Designing a minibinder against phosphoribosylglycinamide formyltransferase

A loop arginine, set between a methionine and a leucine, marks this site on phosphoribosylglycinamide formyltransferase from Staphylococcus epidermidis. All structures and binding outcomes here are computed rather than measured.

Target sequence: MTNIAIFASGSGSNFENIVKHIQTGQLSGINVTALYTDNEGVPCIDRAKNLNIPIHINKPKDFSSKSLYEQHLLKLLSSEEVQWIVLAGYMRLVGQDLLQAYEGRILNIHPSLLPKFKGLDAIGQALESGDTVTGSTVHYVDSGMDTGEIIEQQQCDIKPDDTKEQLEDRVKHLEYELYPRVIAKIIK

Starting binder, 89 residues: MKYLDKLAEMVSGDPELKKRLEQIEKTEAFKKMDKDLLDKGMKVIIEQFKAGKPAMDSPELWAVILQSDEERVFAALFELAKDYFKKNQ

A model of the two together, with the target as the first chain:
Amino acid sequence: MTNIAIFASGSGSNFENIVKHIQTGQLSGINVTALYTDNEGVPCIDRAKNLNIPIHINKPKDFSSKSLYEQHLLKLLSSEEVQWIVLAGYMRLVGQDLLQAYEGRILNIHPSLLPKFKGLDAIGQALESGDTVTGSTVHYVDSGMDTGEIIEQQQCDIKPDDTKEQLEDRVKHLEYELYPRVIAKIIK
Amino acid sequence: MKYLDKLAEMVSGDPELKKRLEQIEKTEAFKKMDKDLLDKGMKVIIEQFKAGKPAMDSPELWAVILQSDEERVFAALFELAKDYFKKNQ
Repeated sequence: MTNIAIFASGSGSNFENIVKHIQTGQLSGINVTALYTDNEGVPCIDRAKNLNIPIHINKPKDFSSKSLYEQHLLKLLSSEEVQWIVLAGYMRLVGQDLLQAYEGRILNIHPSLLPKFKGLDAIGQALESGDTVTGSTVHYVDSGMDTGEIIEQQQCDIKPDDTKEQLEDRVKHLEYELYPRVIAKIIK
Repeated sequence: MKYLDKLAEMVSGDPELKKRLEQIEKTEAFKKMDKDLLDKGMKVIIEQFKAGKPAMDSPELWAVILQSDEERVFAALFELAKDYFKKNQ
């Protein structure tokens, strides 16, 4: 049984999907100790309550430094014996304290075929690119943004008349297959 | 915004970088930013690159970023500045 923490800042749709894969037995050997979120009043909190997952709400602005914030998170993570951090729509930058403590044990998912369309609004970038395919990438987290070692990618079509919402939805649905698959492969 | 305008001027001659900045500026995350905080962070970013010692994890930059709800906007602007200064070495 491997303990993981899932970090989310907003919707929490990938968090919910991962937990449902665990609770239905499609993803075995994984225990989600808590949802870690940096915001109050966001939908990922409601999803965690509905799934009976403990919730930690910790706002970075309540701390005088990034180090103090991450030391607080590490105290919680250590008390729950968390072995892996899984980022699922987490909008804060991972700092040095988390990186050092969890080196090689932090996963992220980004809605593009990295190294294409790094950074903000990867879906919008893909729509404007003229490309006919995009996708999502699961990678290890290092000190850069979207620069860690790629573990697995999955592609989908960009259709000629796609709206941003349509492409975003298509990418999200492929992420629902991709992320649990990578978690099962990497976190054993 | 003095330092965001400076970045816009710097990238104005490069269509790719200009487009990336415009795309950042269109995001809801960017639009919601406190303007004074944004300019303070942008000042630190530009000054670090001009000094040849850019660090996203520097104490000066993190002090600004932690006051923001949108840390990834600063990361996107940092990467844009990085690519500009790399091309203009």

Each round mutates the template, the best binder so far, and is compared with it.

1. What do W62V in helix 5 and E71Y in helix 6 do together? Result: Predicted binding is greatly reduced, with no reliable placement of the binder. In the template, Trp62 rests on target Lys66 and Leu93, while Glu71 forms salt bridges with target Lys66 and Arg92 and hydrogen-bonds to the Leu93 backbone. Losing either the large ring or the charge could be responsible.

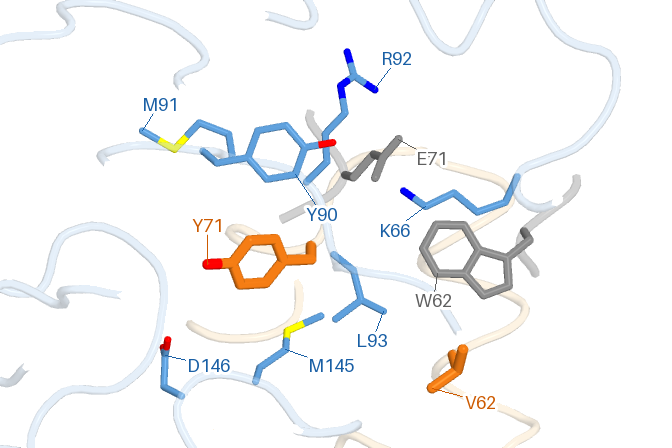
W62V and E71Y near target Lys66, Arg92 and Leu93, with old side chains gray, new ones orange and target residues blue. Here and below, any dashes link polar atoms that lie close in one sampled model; the discussion ignores those that don't recur across predictions.

2. How do Q23K and I24A in helix 2 fare with A75W in helix 6? Result: Predicted binding is essentially unchanged. Binder positions 23 and 24 let go of target Gln125 and Leu120, while Trp75 keeps alanine's contacts with target Leu93 and Met145 and adds Gly144. There appears to be room for a large ring here.

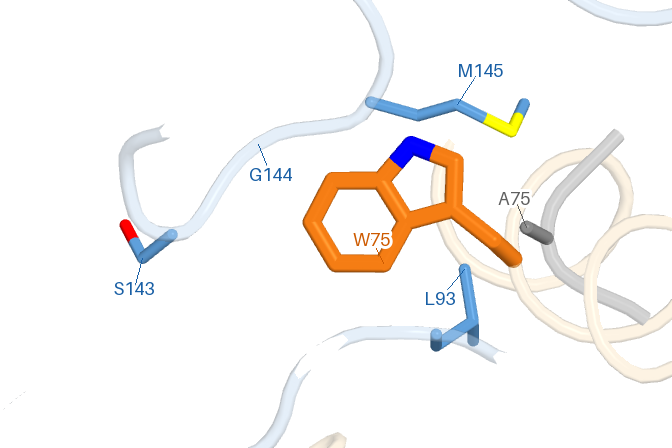
A75W beside target Leu93, Gly144 and Met145.

3. What follows from the loop mutation T27F? Result: Predicted affinity is lower. Binder Thr27 only grazes target Leu120 and Asp121, whereas phenylalanine lies against both. Added contact need not help, and the ring may crowd this spot.

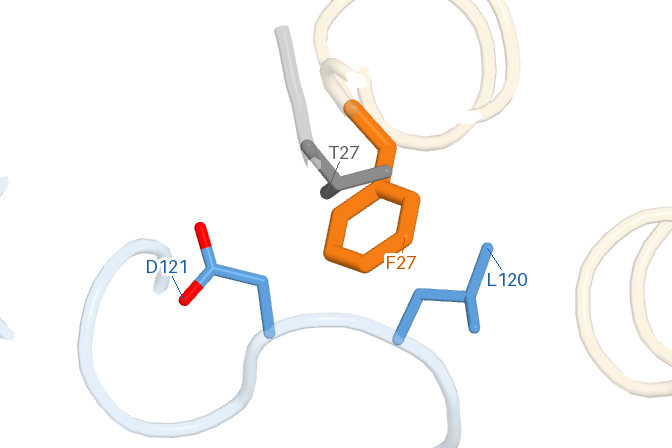
T27F with target Leu120 and Asp121.

4. What does E71W do alone? Result: Predicted affinity falls steeply, and the model offers no dependable complex. Bulky, neutral tryptophan cannot reproduce glutamate's salt bridges to target Lys66 and Arg92, suggesting that this acid anchors the binder.

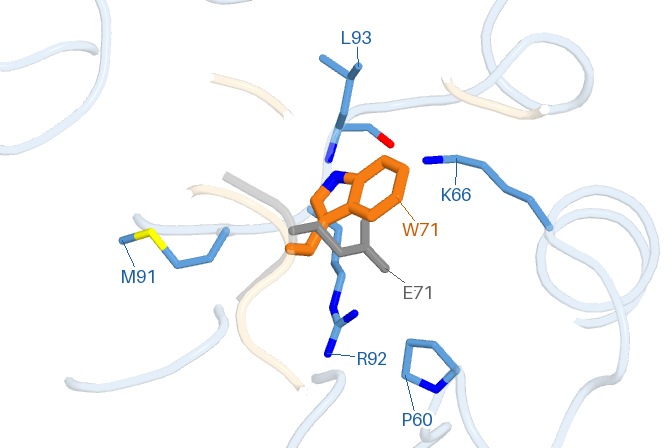
E71W near target Lys66, Arg92 and Leu93.

5. How does T27K compare with the template? Result: It is predicted to be damaging. Lysine presses on target Leu120 and Asp121 and brings a like charge near Lys164. Since neutral phenylalanine also does harm, size is a likelier shared cause than repulsion.

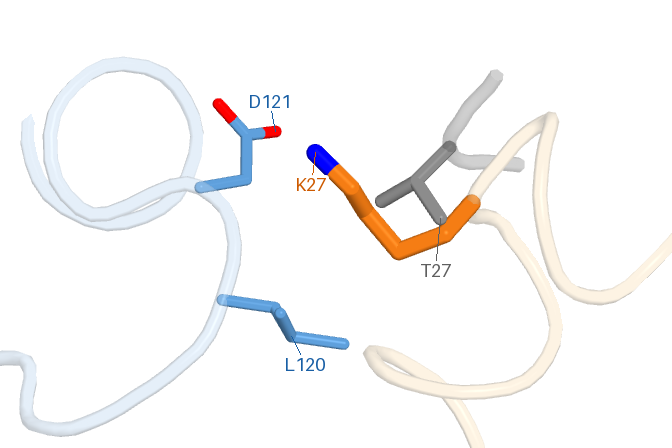
T27K with target Leu120 and Asp121.

6. What happens with S68A and E70D, in the loop before helix 6? Result: Predicted binding is improved, and this becomes the template. Binder Ala68 keeps the backbone hydrogen bond to target Arg92, and Asp70 settles against target Met91, where glutamate had no lasting contact. Binder Asp69 and Glu71 gain backbone hydrogen bonds to that target loop, although salt bridges from binder Asp69 and Arg72 disappear. The loops may fit more closely, but neither mutation can be credited alone.

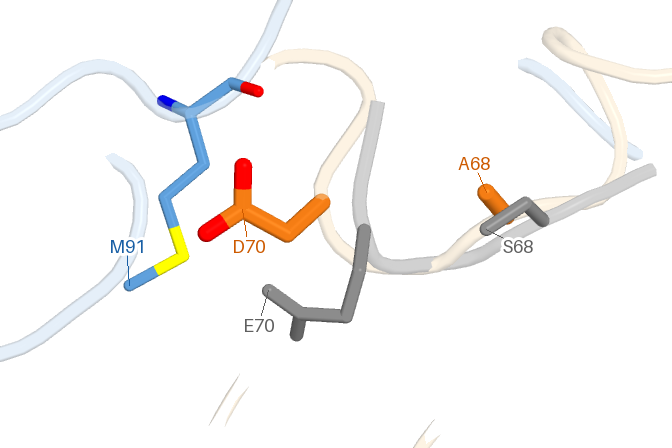
S68A and E70D beside target Met91.

7. What is the effect of W62L? Result: The mutation is predicted to be tolerated, and the template stays. Leucine merely brushes target Lys66 and gives up tryptophan's contact with target Leu93, so the full ring seems dispensable.

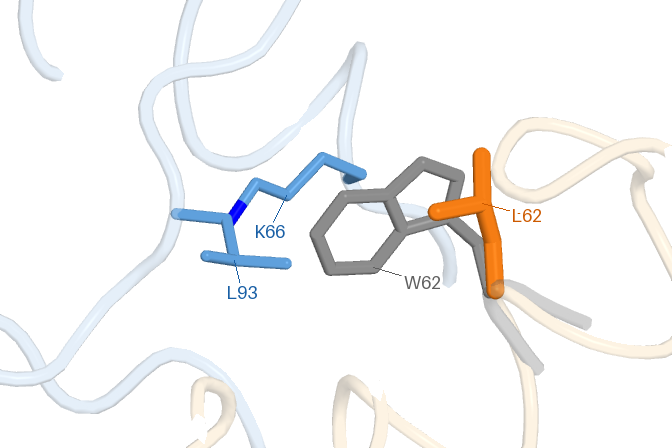
W62L near target Lys66 and Leu93.

8. What comes of A76L in helix 6? Result: Predicted affinity rises, and the mutation is carried forward. Alanine reaches at most target Leu120, while leucine spans Gly119, Leu120 and Met145. The longer side chain probably covers this largely nonpolar patch better, even though binder Ala75 loses touch with Met145.

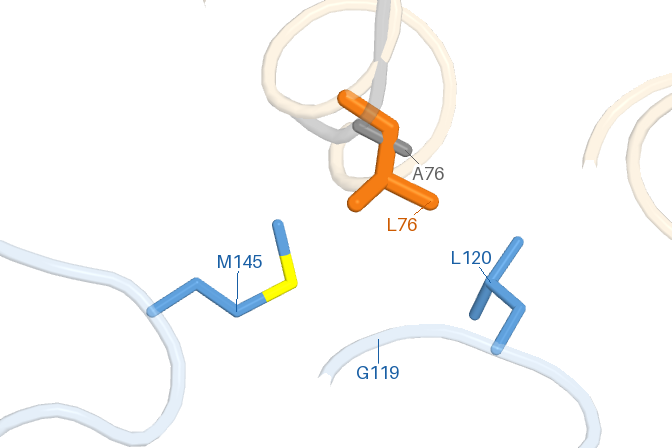
A76L against target Gly119, Leu120 and Met145.

9. What about E28D, L66A and F74L, in helices 3, 5 and 6? Result: Predicted affinity is about the same. Binder Asp28 gains a salt bridge to target Lys164. Binder Ala66 touches target Pro60 and Lys61 but lacks leucine's reach to Ser65 and Lys66, and binder position 74 stays off the interface. Gains and losses may cancel.

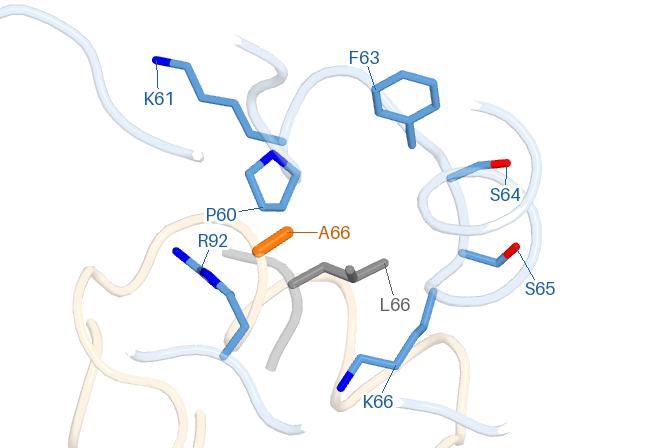
L66A near target Pro60, Lys61, Ser65 and Lys66.

10. How does E25K in helix 2 combine with R72K and L76E in helix 6? Result: Predicted binding is sharply reduced. Binder position 25 has no stable contact either way. Lys72 keeps arginine's contacts with target Met91 and Leu120 but trades Met145 for Leu93. Binder Glu76 replaces some of leucine's packing with a hydrogen bond to the target Leu120 backbone. This round cannot separate their effects.

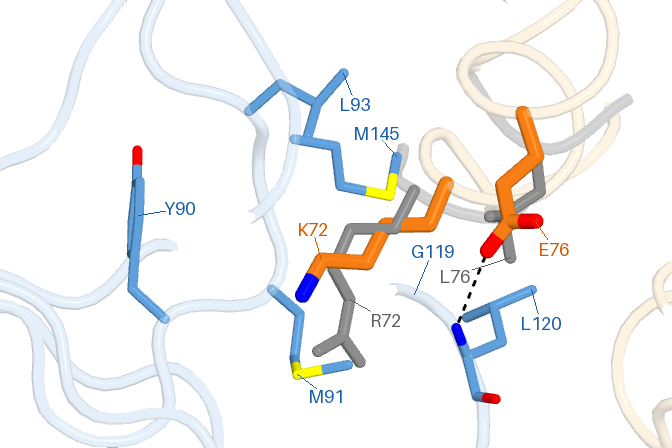
R72K and L76E among target Met91, Leu93, Leu120 and Met145.

11. What if W62V joins the loop mutations T27V and D69N? Result: Predicted affinity is far lower, and the binder's position becomes uncertain. In the template, Thr27 lies on target Leu120, Trp62 on target Lys66 and Leu93, and Asp69 makes a backbone hydrogen bond to target Arg92. Valine, a poor helix former, is a suspect at position 62, as in round 1, but neither round isolates it.

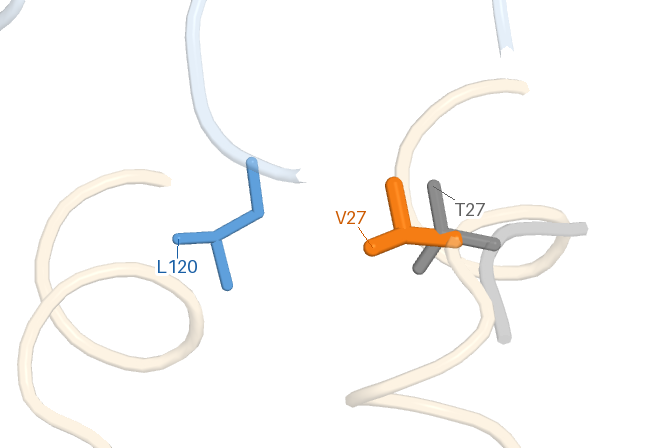
T27V near target Leu120, with the old binder laid onto the new pose.

12. How does the binder respond to D70L? Result: The mutation is predicted to be severely damaging. Leucine loses aspartate's contact with target Met91, the binder shifts, and its Leu66 leaves target Ser65 and Lys66. An acidic side chain may help shape the binder loop, even beside a nonpolar partner.

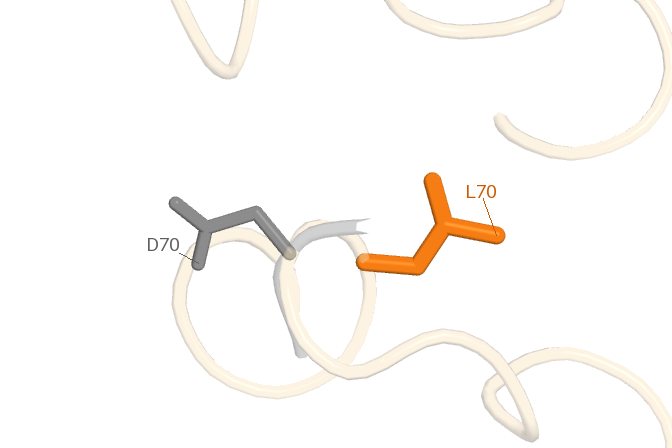
D70L, with the old binder laid onto the new pose and no target residue close enough to draw.

13. What does R72M change? Result: Predicted affinity falls a long way. Methionine retains arginine's contacts with target Leu120 and Met145 but exchanges Met91 for Leu93, and binder Lys26 loses its salt bridge to target Glu128. Arginine's length and flat charged tip may matter, though the contacts do not fully explain so large a drop.

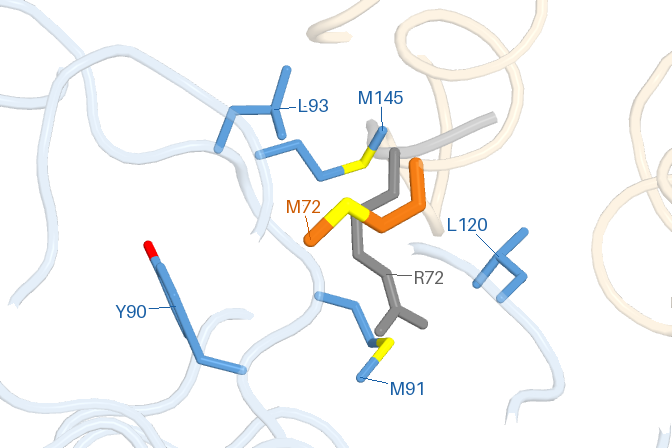
R72M among target Met91, Leu93, Leu120 and Met145.

14. Where do A68W and R72L lead? Result: Predicted binding is heavily reduced, and no trustworthy arrangement emerges. Tryptophan may crowd the spot where the binder backbone bonds to target Arg92, while leucine may be too short to bridge target Met91, Leu120 and Met145. Round 13 suggests that losing arginine could suffice.

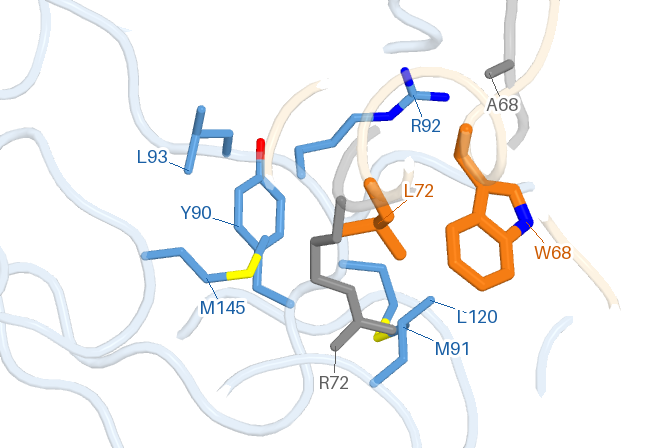
A68W and R72L near target Met91, Arg92, Leu120 and Met145.

15. What does Q23R do alongside V44I in helix 4? Result: Predicted binding is practically unchanged. Glutamine skims target Gln125, whereas arginine rests on it and forms salt bridges with target Asp121 and Glu128. Binder Lys26 loses its own bridge to Glu128, perhaps offsetting the gain. Binder position 44 remains outside the interface.

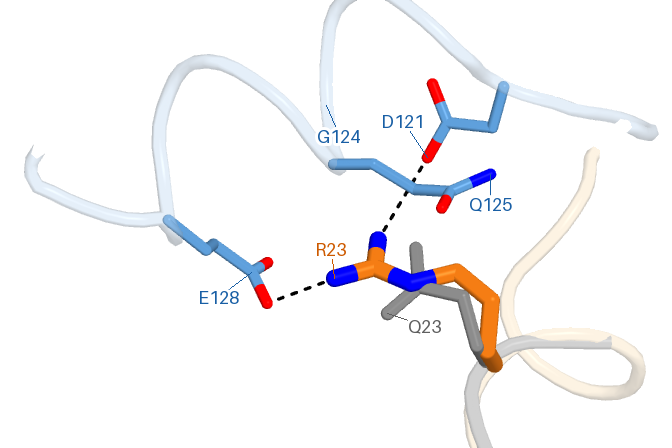
Q23R with target Asp121, Gln125 and Glu128.

16. How do I65R and L66A in helix 5 fare with L76E? Result: Predicted affinity is slightly higher, making this the template. Where isoleucine hardly reaches target Arg92, binder Arg65 makes a backbone hydrogen bond to it, despite the like charge of nearby target Lys66. Binder Ala66 again touches target Pro60 and Lys61. Binder Glu76 loses target Gly119 but keeps Leu120 and Met145 and hydrogen-bonds to the Leu120 backbone. No mutation earns sole credit, but glutamate's acceptance here points toward R72K as the problem in round 10.

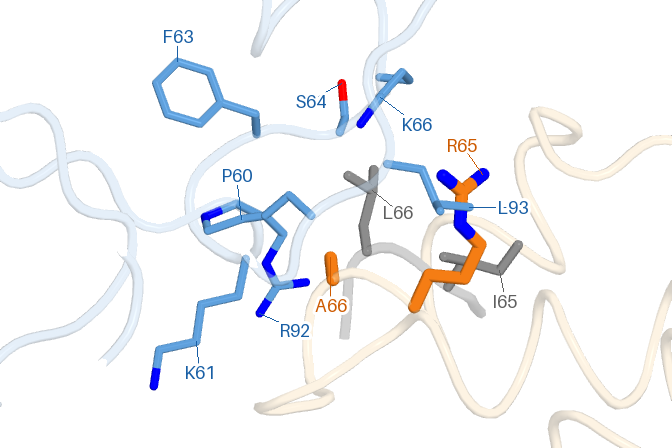
I65R and L66A near target Pro60, Lys61, Lys66 and Arg92.

The best design overall comes from round 16 and carries I65R, L66A, S68A, E70D and A76E relative to the start. Its predicted binding is greatly improved over the starting binder's, and its interface is modelled with confidence.

Final sequence: MKYLDKLAEMVSGDPELKKRLEQIEKTEAFKKMDKDLLDKGMKVIIEQFKAGKPAMDSPELWAVRAQADDERVFAELFELAKDYFKKNQ

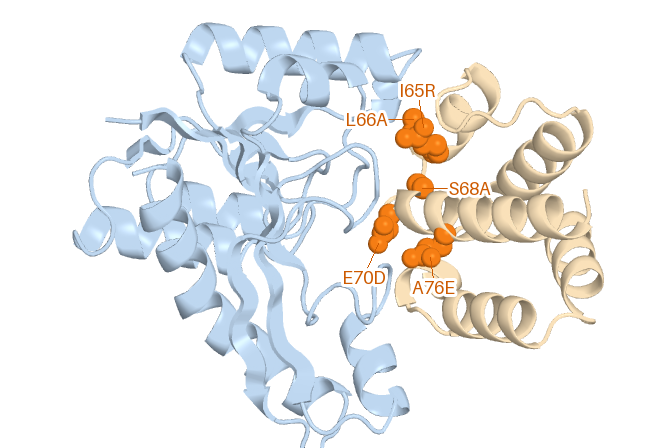
The whole final complex, with the target pale blue, the binder pale orange and side chains that differ from the start as orange spheres.

What does this target want from a binder? The predictions favor a close fit between binder positions 68 to 72 and the target loop from Met91 to Leu93. That means glutamate at 71 to pair with target Lys66 and the Leu93 backbone, arginine at 72 across target Met91, Leu120 and Met145, and aspartate at 70 together with a small residue at 68. At binder position 76, they favor a side chain long enough to reach target Leu120 and Met145: leucine, or glutamate in the company of Arg65 and Ala66.

Binder positions 23, 66 and 75 appear permissive, and Trp62 can give way to leucine. The predictions argue against replacing Glu71 with an aromatic residue, exchanging Arg72 even for lysine, or placing leucine at 70 or a large side chain at 27. Valine at 62, seen only in combinations, also looks best avoided.